Biochemist: The target is a DUF2442 domain-containing protein from unclassified Flavobacterium.

Target sequence: MLLKVNKILGISAFAVLCEMNNGAKRKIEILPLLTNHKHLKGIEKLKIKSVFNQVSIGLMGELYWKNIIISKSAEILDYDISPEFIYYNGVPID

Starting nanobody, also numbered sequentially along the chain: QVQLVESGGRLVQTGGSLRLSCAASGDTDGILVNGWFRQAPGKEREFVAAIDVDDGDTYYADSVAGRFTISRDNAKNTVALQMNSLKPEDTAIYYCAAIVDLGNEGLKQYWGQGTQVTVSS

Predicted starting complex, target first:
């Protein structure tokens, strides 16, 4: 079965609480990811609460934030997190 | 809102040089990146060059690297593209672009009207 985020259960500080399509529930902390991705221009915008709260579920079941990243070829891109990353790296809350 | 106006496009011979300029006006404080793109007849618009407003880093498409130089005058909110060693395949409409931080609305890209560059053989 292909993992997908089924539902965003809530947002707490800078974490997203997710229900996965296999029934698992995960809390994924986003701030540590910013440290690992500081090479991505624009990533710091996720520290703005009103921007962070706009998280959505994409067509492939990923979490994403629209219009966050600027590529080196001057393209505006979304920042997304795969369902697999959420499942294996998030903290279980079930 | 940001308005961008290009100038400097003209006919030049192969091997020649040309300098394009772009003036930004309006709400320019949020500009994070300036860029140049180009579109030849029958082709999609393609990236040419970009400059990061904060640190001054520059980026170029492989097809122009070493021949074109992007620069920015922060005080005047102008962006320039110095084009050297021009080839017929550089013939295109050149567009100035800006990526602007709109806060809660995220990022938005603005475009100029374009300036025609024609390189004759």
């Amino acid at each position: 079965m292909l993992l997908k985020v089924n539902k965003i259960l809530g947002i707490s500080a800078f974490a997203v609480l997710c229900e996965m399509n296999n029934g698992a529930k995960r809390k994924i902390e986003i701030l540590p990811l910013l440290t690992n991705h500081k090479h991505l221009k624009g990533i710091e915008k996720l520290k703005i609460k009103s921007v962070f709260n706009q998280v959505s579920i994409g067509l492939m079941g990923e979490l994403y934030w629209k219009n966050i990243i600027i590529s080196k070829s001057a393209e505006i891109l979304d920042y997304d997190i795969s369902p697999e990353f959420i499942y294996y790296n998030g903290v279980p809350i079930d | 809102q940001v308005q961008l106006v290009e100038s400097g496009g003209r006919l030049v011979q192969t091997g020649g040089s040309l300098r394009l300029s772009c003036a930004a006006s309006g709400d320019t404080d949020g500009i994070l990146v300036n860029g140049w793109f180009r579109q030849a007849p029958g082709k999609e618009r393609e990236f040419v060059a970009a400059i990061d407003v904060d640190d001054g880093d520059t980026y170029y498409a492989d097809s122009v690297a070493g021949r074109f130089t992007i620069s920015r005058d922060n005080a005047k909110n102008t962006v320039a593209l110095q084009m050297n060693s021009l080839k017929p395949e550089d013939t295109a409409i050149y567009y100035c672009a800006a990526i602007v931080d709109l806060g809660n609305e995220g990022l938005k890209q603005y475009w100029g009207q374009g300036t025609q560059v024609t390189v004759s053989s």

Everything here, structures and binding outcomes alike, is computed by a model judging the interface, not measured.

The first round pairs G103D + L107D, both in CDR3. In the template, the nanobody's Gly103 only grazes the target's Lys45, while its Leu107 lies against target residues Asn67, Ile70 and Ile76. What happens?

Structural biologist: The pair is predicted to bind far more weakly, so the template stays as it was. The model no longer settles on a placement for either Asp. A likely reason is that a charged side chain at 107 sits poorly against isoleucines, though the round cannot separate the two substitutions.

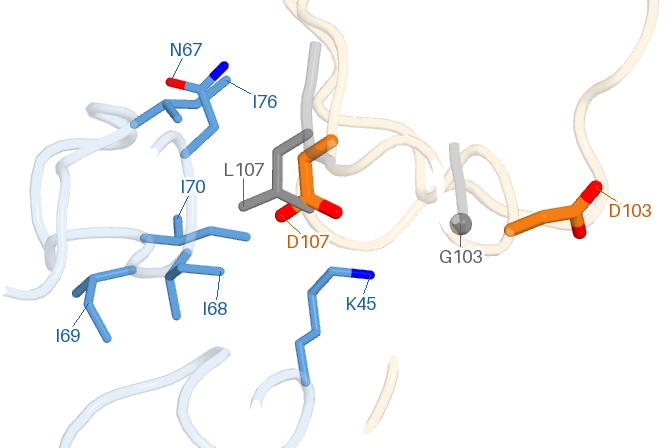
Close-up of G103D + L107D laid onto the earlier design's pose, with the old side chains gray, the new ones orange and the target's Lys45, Asn67, Ile68, Ile69, Ile70 and Ile76 blue. Throughout, dashed lines are the polar contacts of just the one model drawn; the text follows the consensus of the predictions, so the two can differ.

Biochemist: Next is N104S, also in CDR3. The template's Asn104 hydrogen-bonds to the target's Ser50. What does the shorter polar side chain do?

Structural biologist: Predicted binding is essentially unchanged, and the template keeps Asn104. Ser104 makes only slight contact with Ser50 and Gln54, and the hydrogen bond is gone. That bond probably contributes little here.

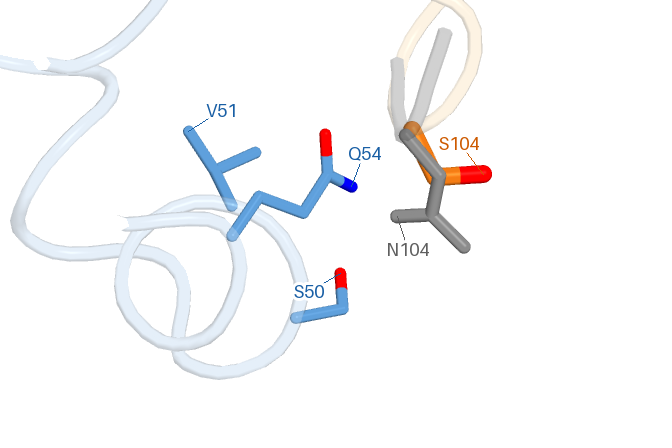
Close-up of N104S with the target's Ser50, Val51 and Gln54.

Biochemist: Now D55N + D101F. Asp55, in CDR2, has no lasting contact with the target. Asp101, in CDR3, forms a salt bridge with the target's Lys45. How does this pair fare?

Structural biologist: It is predicted to bind much more tightly and becomes the template. Phe101 gives up the salt bridge but covers Lys45, Ile48 and Val51 on the target. Elsewhere, Phe47 reaches Ala74, and Leu107 adds Ile69 and a backbone-to-backbone hydrogen bond with Asn67. The broad, nonpolar Phe probably suits this patch better than a small acid does. Asn55 still touches nothing lasting, but its share is untested.

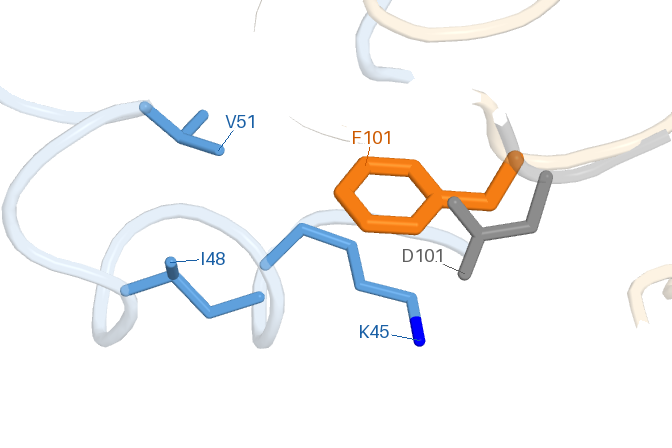
Close-up of D101F with the target's Lys45, Ile48 and Val51.

Biochemist: On that template comes L32A in CDR1. Leu32 rests against the target's Ile70. What follows from trimming it?

Structural biologist: There is no real change in predicted binding, so Leu32 stays. Ala32 just grazes Lys41 and Ile70, and Phe101 loses its contact with Val51. The larger side chain at 32 seems to add little.

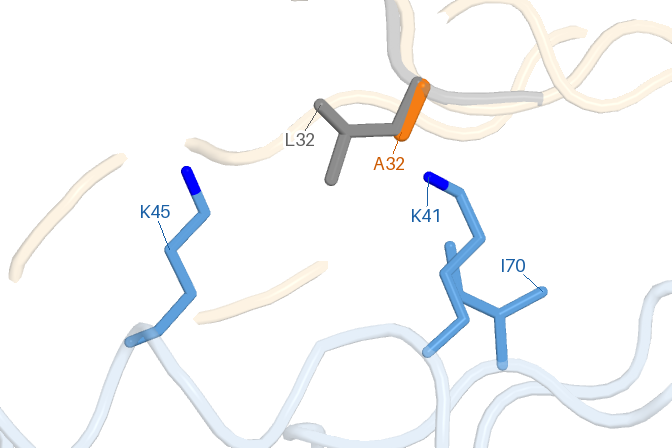
Close-up of L32A with the target's Lys41, Lys45 and Ile70.

Biochemist: Q109R is next, near the end of CDR3. The side chain of Gln109 hydrogen-bonds to the backbone of the target's Ala74. What does Arg do there?

Structural biologist: It is predicted to bind about as well as the template, which is kept. Arg109 makes the same kind of hydrogen bond to Ala74's backbone, which may be why so little shifts. Asn104 gains a hydrogen bond from its own backbone to Gln54, while Phe101 loses Val51.

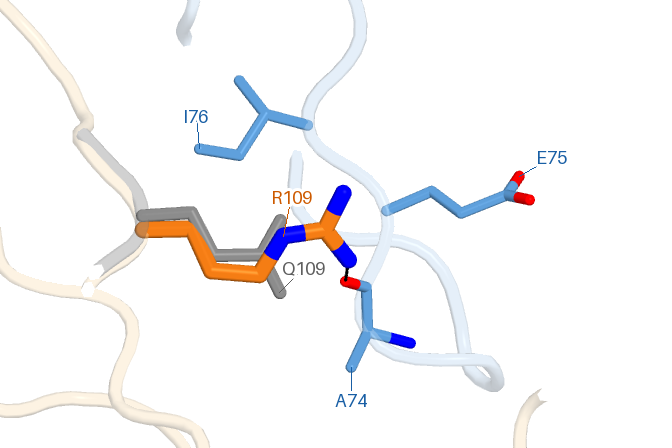
Close-up of Q109R with the target's Ala74, Glu75 and Ile76.

Biochemist: Then L107F. Leu107 lies against Asn67, Ile68, Ile69, Ile70 and Ile76 of the target, and shares a backbone-to-backbone hydrogen bond with Asn67. Is the aromatic ring an advantage or a burden?

Structural biologist: The substitution is predicted to improve binding, and Phe107 enters the template. It keeps the backbone hydrogen bond and the four isoleucines, and extends to Gly42 and Lys45. Asn104 now also rests against Ser50 and Gln54. The larger nonpolar side chain likely covers more of this surface.

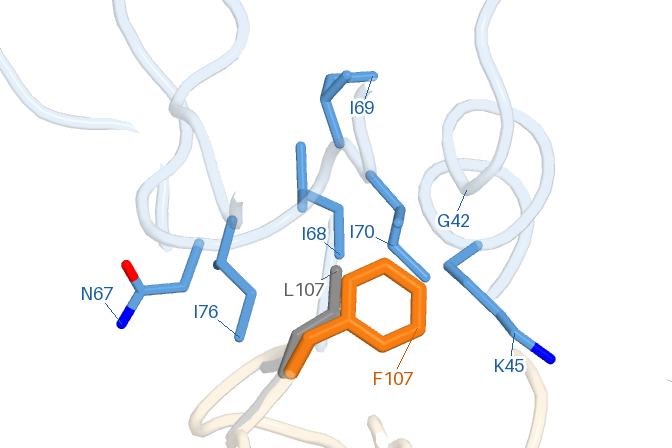
Close-up of L107F with the target's Gly42, Lys45, Asn67, Ile68, Ile69, Ile70 and Ile76.

Biochemist: Back to position 109, with Q109M. Gln109 still has its hydrogen bond to Ala74's backbone. What if the side chain cannot make one?

Structural biologist: Predicted binding holds level, and the template is unchanged. Met109 has only light contact with Ala74 and Ile76. Losing the hydrogen bond costs little in the model, so it is probably not a major support.

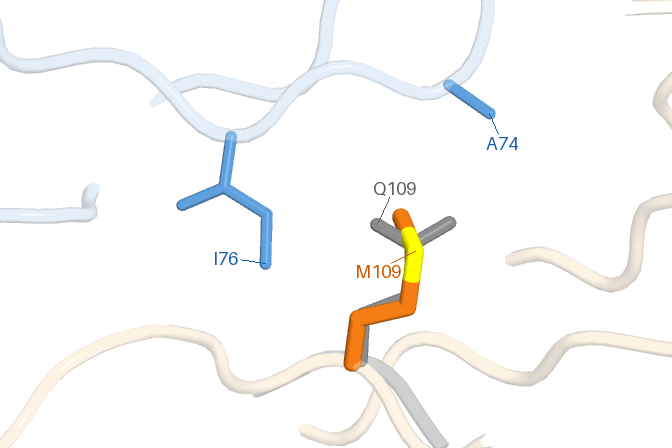
Close-up of Q109M with the target's Ala74 and Ile76.

Biochemist: F101L keeps position 101 nonpolar but removes the ring. Phe101 lies against the target's Lys45 and Ile48 in this template. What is the result?

Structural biologist: It is predicted to impair binding severely, and Phe101 stays. Leu101 finds no stable contact with the target, and Asn104 loses both its hydrogen bond to Ser50 and its contacts with Ser50 and Gln54. The smaller side chain probably cannot cover what the aromatic one did.

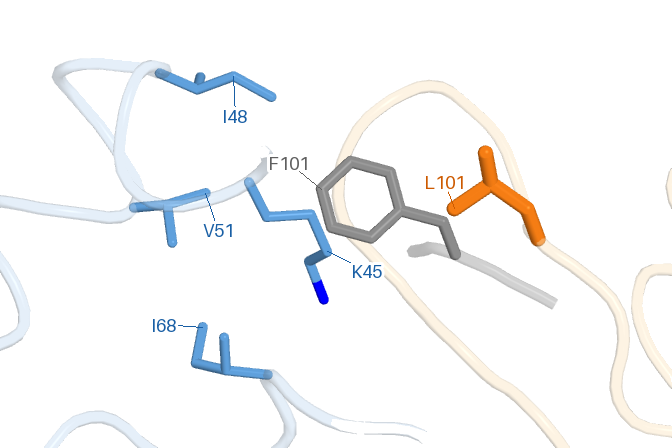
Close-up of F101L with the target's Lys45, Ile48, Val51 and Ile68.

Biochemist: The next round combines L32A + L102E. Leu32 rests against the target's Lys41, and Leu102, in CDR3, has no lasting target contact. What does the model say?

Structural biologist: The pair is predicted to bind more tightly and becomes the template. Ala32 only skims Lys41 and Ile70, Glu102 still has no stable partner, and Phe107 gives up Ile69. These contacts do not explain the gain. L32A alone made no difference on an earlier template, which points toward L102E or the combination, but L102E is never tried by itself.

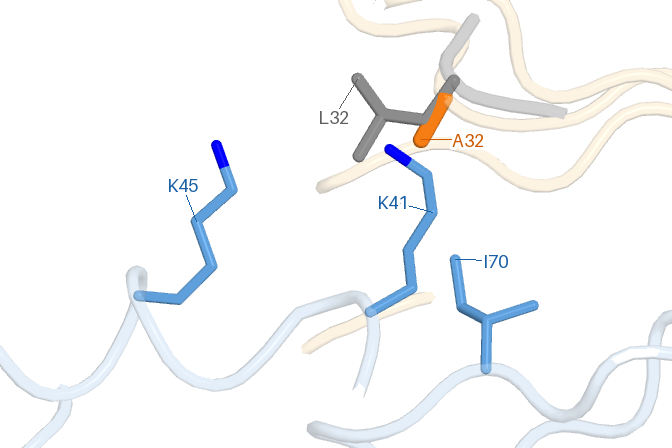
Close-up of L32A with the target's Lys41, Lys45 and Ile70.

Biochemist: Now A50N + N104L. Ala50, in CDR2, lightly meets Lys72 and Ala74 of the target. Asn104 hydrogen-bonds to Ser50 and rests against Ser50 and Gln54. Does this exchange of polar and nonpolar groups matter?

Structural biologist: Not noticeably: predicted binding is about the same, and the template stands. Asn50's side chain hydrogen-bonds to the backbone of Lys72. Leu104 loses the hydrogen bond but still covers Ser50 and Gln54. Tyr59 gains Ser73, and Phe101 loses Val51. Gains and losses may offset each other, though the pair hides any separate effects.

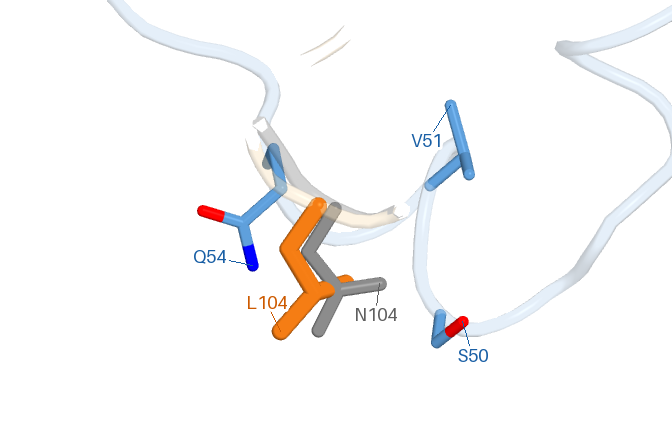
Close-up of N104L with the target's Ser50, Val51 and Gln54.

Biochemist: E105I replaces an acid in CDR3. Glu105 sits at the edge of contact with the target's Lys66 and Asn67. How does Ile compare?

Structural biologist: It is predicted to bind more weakly, so Glu105 remains. Ile105 has the same slight contacts, but Asn104 no longer rests against Ser50 and Gln54. Removing a negative charge near Lys66 is one plausible reason.

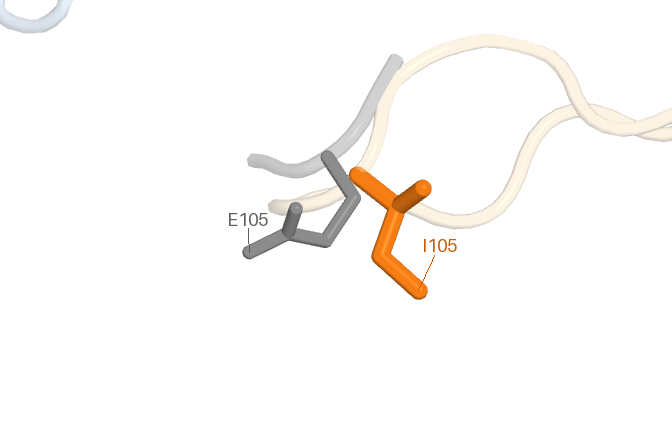
Close-up of E105I, with no target residue close enough to be drawn.

Biochemist: F101D + N104P follows. Phe101 covers Lys45, Ile48 and Val51. Asn104 hydrogen-bonds to Ser50 and touches Ser50 and Gln54. What does the pair do?

Structural biologist: Predicted binding becomes far weaker, and the template is retained. Asp101 recovers a salt bridge with Lys45 but loses the contacts with Ile48 and Val51. Pro104 touches Ser50 alone. The lost nonpolar cover at 101 is a likely cause, although N104P may contribute.

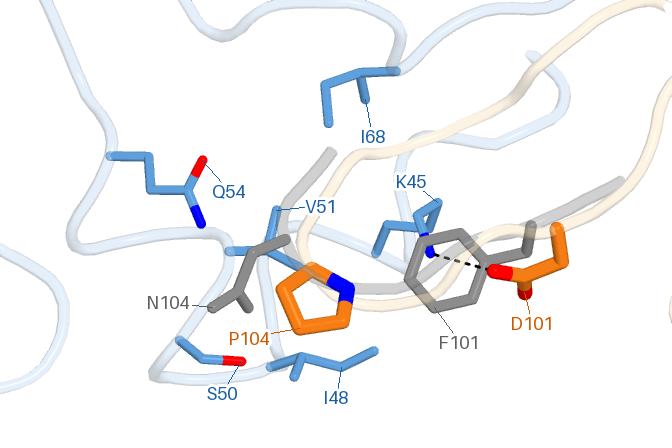
Close-up of F101D + N104P with the target's Lys45, Ile48, Ser50, Val51, Gln54 and Ile68.

Biochemist: A50L tests a bigger nonpolar side chain in CDR2, where Ala50 has light contact with Lys72 and Ala74. Any effect?

Structural biologist: Nothing clear; it is predicted to bind about as tightly as the template, which keeps Ala50. Leu50 lies against Lys72, and Phe47 gains Ala74, but Gln109 loses its hydrogen bond to Ala74's backbone. The added contact may simply balance the loss.

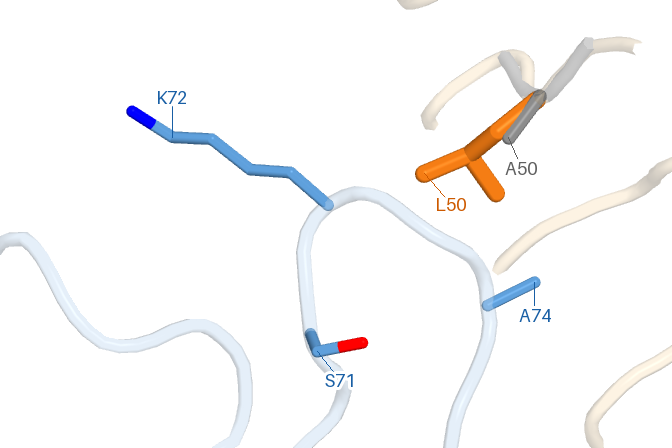
Close-up of A50L with the target's Ser71, Lys72 and Ala74.

Biochemist: N34L + N104P brings Pro104 back with a different partner. Asn34, in CDR1, has no lasting target contact, while Asn104 has its hydrogen bond to Ser50 and its contacts with Ser50 and Gln54. And now?

Structural biologist: Predicted binding barely moves, and the template stays. Leu34 also lacks a stable contact. Pro104 loses the hydrogen bond but still rests against Ser50 and Gln54, and Phe47 reaches Ala74. Keeping those contacts may be enough at 104. This also makes F101D the likelier culprit in the earlier pair.

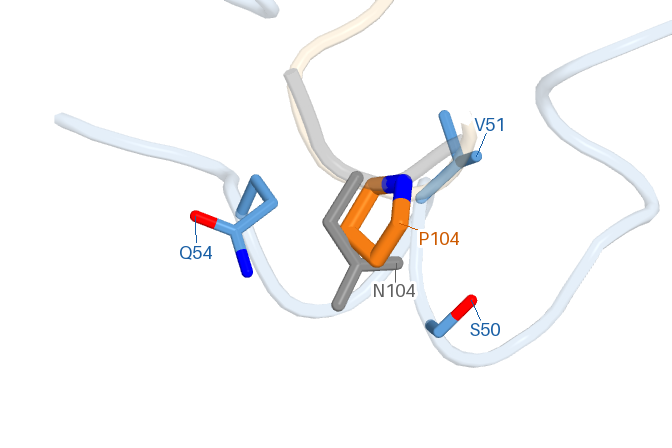
Close-up of N104P with the target's Ser50, Val51 and Gln54.

Biochemist: I99T is in CDR3. Ile99 rests against the target's Ile70, Ala74 and Ile76. What does a smaller, partly polar residue do?

Structural biologist: It leaves predicted binding about level, and Ile99 is kept. Thr99 still meets Ile70 and Ile76 but not Ala74. The remaining contacts probably suffice.

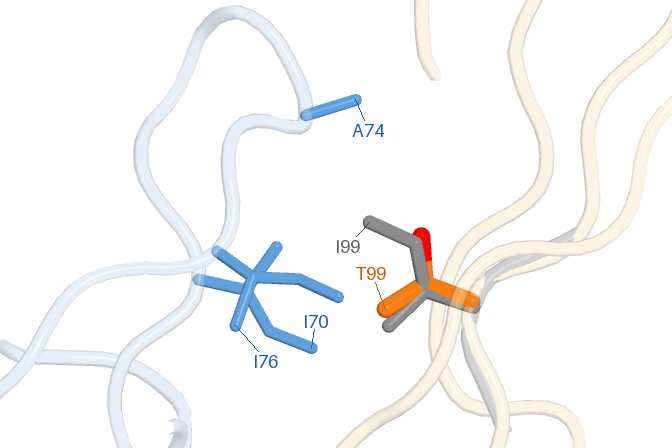
Close-up of I99T with the target's Ile70, Ala74 and Ile76.

Biochemist: F107L tests the ring at 107 in the present template. Phe107 covers Gly42, Lys45, Ile68, Ile70 and Ile76, with its backbone-to-backbone hydrogen bond to Asn67. What changes?

Structural biologist: The substitution is predicted to impair binding, so Phe107 stays. Leu107 keeps the backbone hydrogen bond and touches Asn67 and all four isoleucines, but loses Gly42 and Lys45. Asn104 also loses Gln54. The smaller side chain likely falls short of the Lys45 side of the patch.

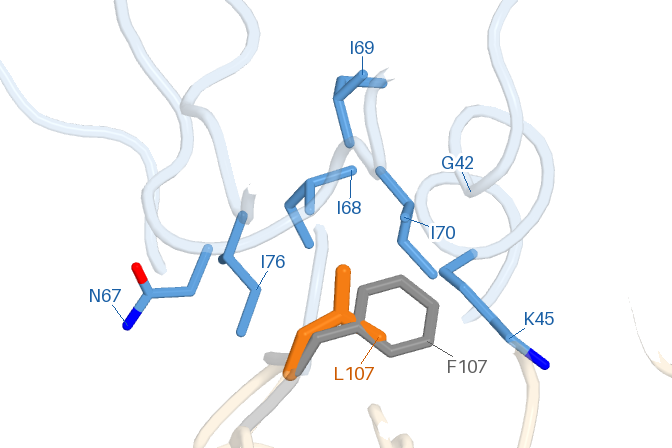
Close-up of F107L with the target's Gly42, Lys45, Asn67, Ile68, Ile69, Ile70 and Ile76.

Biochemist: D52Y + F107P changes two loops. Asp52, in CDR2, contacts the target's Lys41 and forms a salt bridge with it. Phe107 has the contacts just described. How does the pair do?

Structural biologist: It is predicted to bind far more weakly, and the template holds. Tyr52 still touches Lys41 and its side chain hydrogen-bonds to the backbone of Ile70 and Ser71, but the salt bridge is gone. Pro107 loses Gly42, Lys45 and the backbone hydrogen bond. Phe101 shifts from Ile48 and Val51 to Gly42 and Ile70, Gly103's backbone hydrogen-bonds to Lys45, and Asn104 loses its bond to Ser50. Losing both the charge pairing and the aromatic ring probably hurts, in unknown proportions.

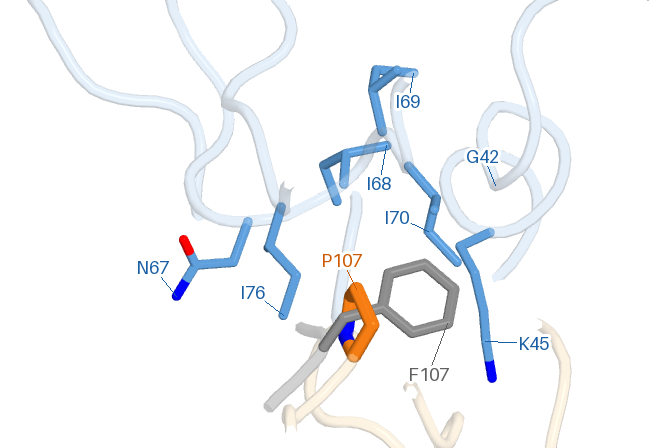
Close-up of F107P with the target's Gly42, Lys45, Asn67, Ile68, Ile69, Ile70 and Ile76.

Biochemist: F101L returns, this time on the template carrying Ala32 and Glu102. Phe101 covers Lys45, Ile48 and Val51. Does the new background alter the answer?

Structural biologist: No. Binding is again predicted to be much weaker, and Phe101 is retained. Leu101 holds on to Lys45 but misses Ile48 and Val51, and Asn104 loses its hydrogen bond to Ser50. Being nonpolar is apparently not enough; the size of the aromatic side chain seems to matter.

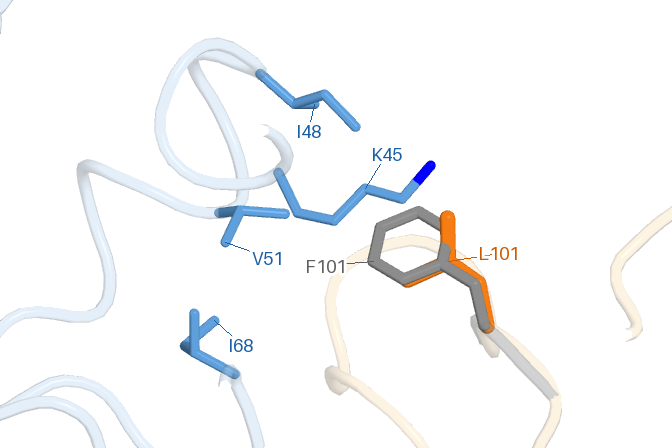
Close-up of F101L with the target's Lys45, Ile48, Val51 and Ile68.

Biochemist: Y59F + G106S joins CDR2 and CDR3. Tyr59 lies against the target's Lys72, and Gly106 comes just within reach of Lys66, Asn67 and Ile68. What is the outcome?

Structural biologist: Predicted binding is about the same, and the template is unchanged. Phe59 still covers Lys72, so the Tyr hydroxyl probably matters little. Ser106 rests against Asn67. Asn104's side-chain contacts give way to a backbone hydrogen bond to Ser50, and Glu105's backbone gains one to Gln54.

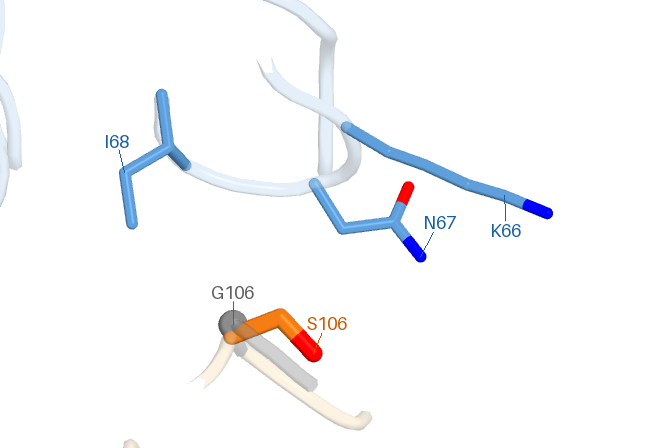
Close-up of G106S with the target's Lys66, Asn67 and Ile68.

Biochemist: Which design stands as the overall best, and what does this target want from a binder?

Structural biologist: The best is the template carrying L32A + D55N + D101F + L102E + L107F, predicted to bind much more tightly than the starting nanobody.

Final sequence: QVQLVESGGRLVQTGGSLRLSCAASGDTDGIAVNGWFRQAPGKEREFVAAIDVDNGDTYYADSVAGRFTISRDNAKNTVALQMNSLKPEDTAIYYCAAIVFEGNEGFKQYWGQGTQVTVSS

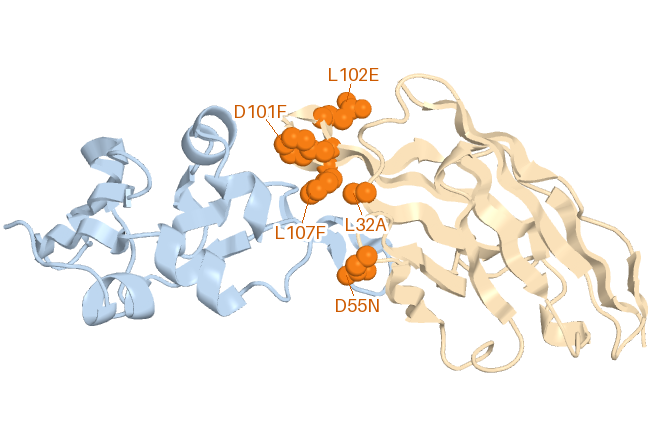
The whole final complex, with the target pale blue, the nanobody pale orange and the side chains that differ from the start shown as orange spheres.

Structural biologist: The predictions favor two large aromatic side chains in CDR3. Phe101 covers the target's Lys45, Ile48 and Val51; Leu there is predicted to be far weaker in two templates, and Asp fares as badly in a pair. Phe107 covers Gly42, Lys45 and the isoleucines. Leu is predicted to be weaker there, while Asp and Pro appear only in pairs that do much worse.

Acids look useful near the target's lysines. Glu105 is favored over Ile, and Asp52 and Asp54 both form salt bridges with Lys41, though D52Y is tested only alongside F107P and Asp54 not at all. An acid is not the answer beside every lysine: at 101, covering the nonpolar surface appears to count for more than pairing with Lys45.

Other positions look forgiving. Predicted binding hardly responds to Ser at 104, Arg or Met at 109, Leu at 50 or Thr at 99. Leu or Pro at 104 and Phe at 59 also pass, though only in pairs. Ala32 is tolerated alone and improves predicted binding alongside Glu102, for reasons the contacts do not show; Asn55's own effect is equally open. So the predictions favor keeping Phe101, Phe107 and Glu105, preserving the acids facing Lys41, and exploring variety at the tolerant positions.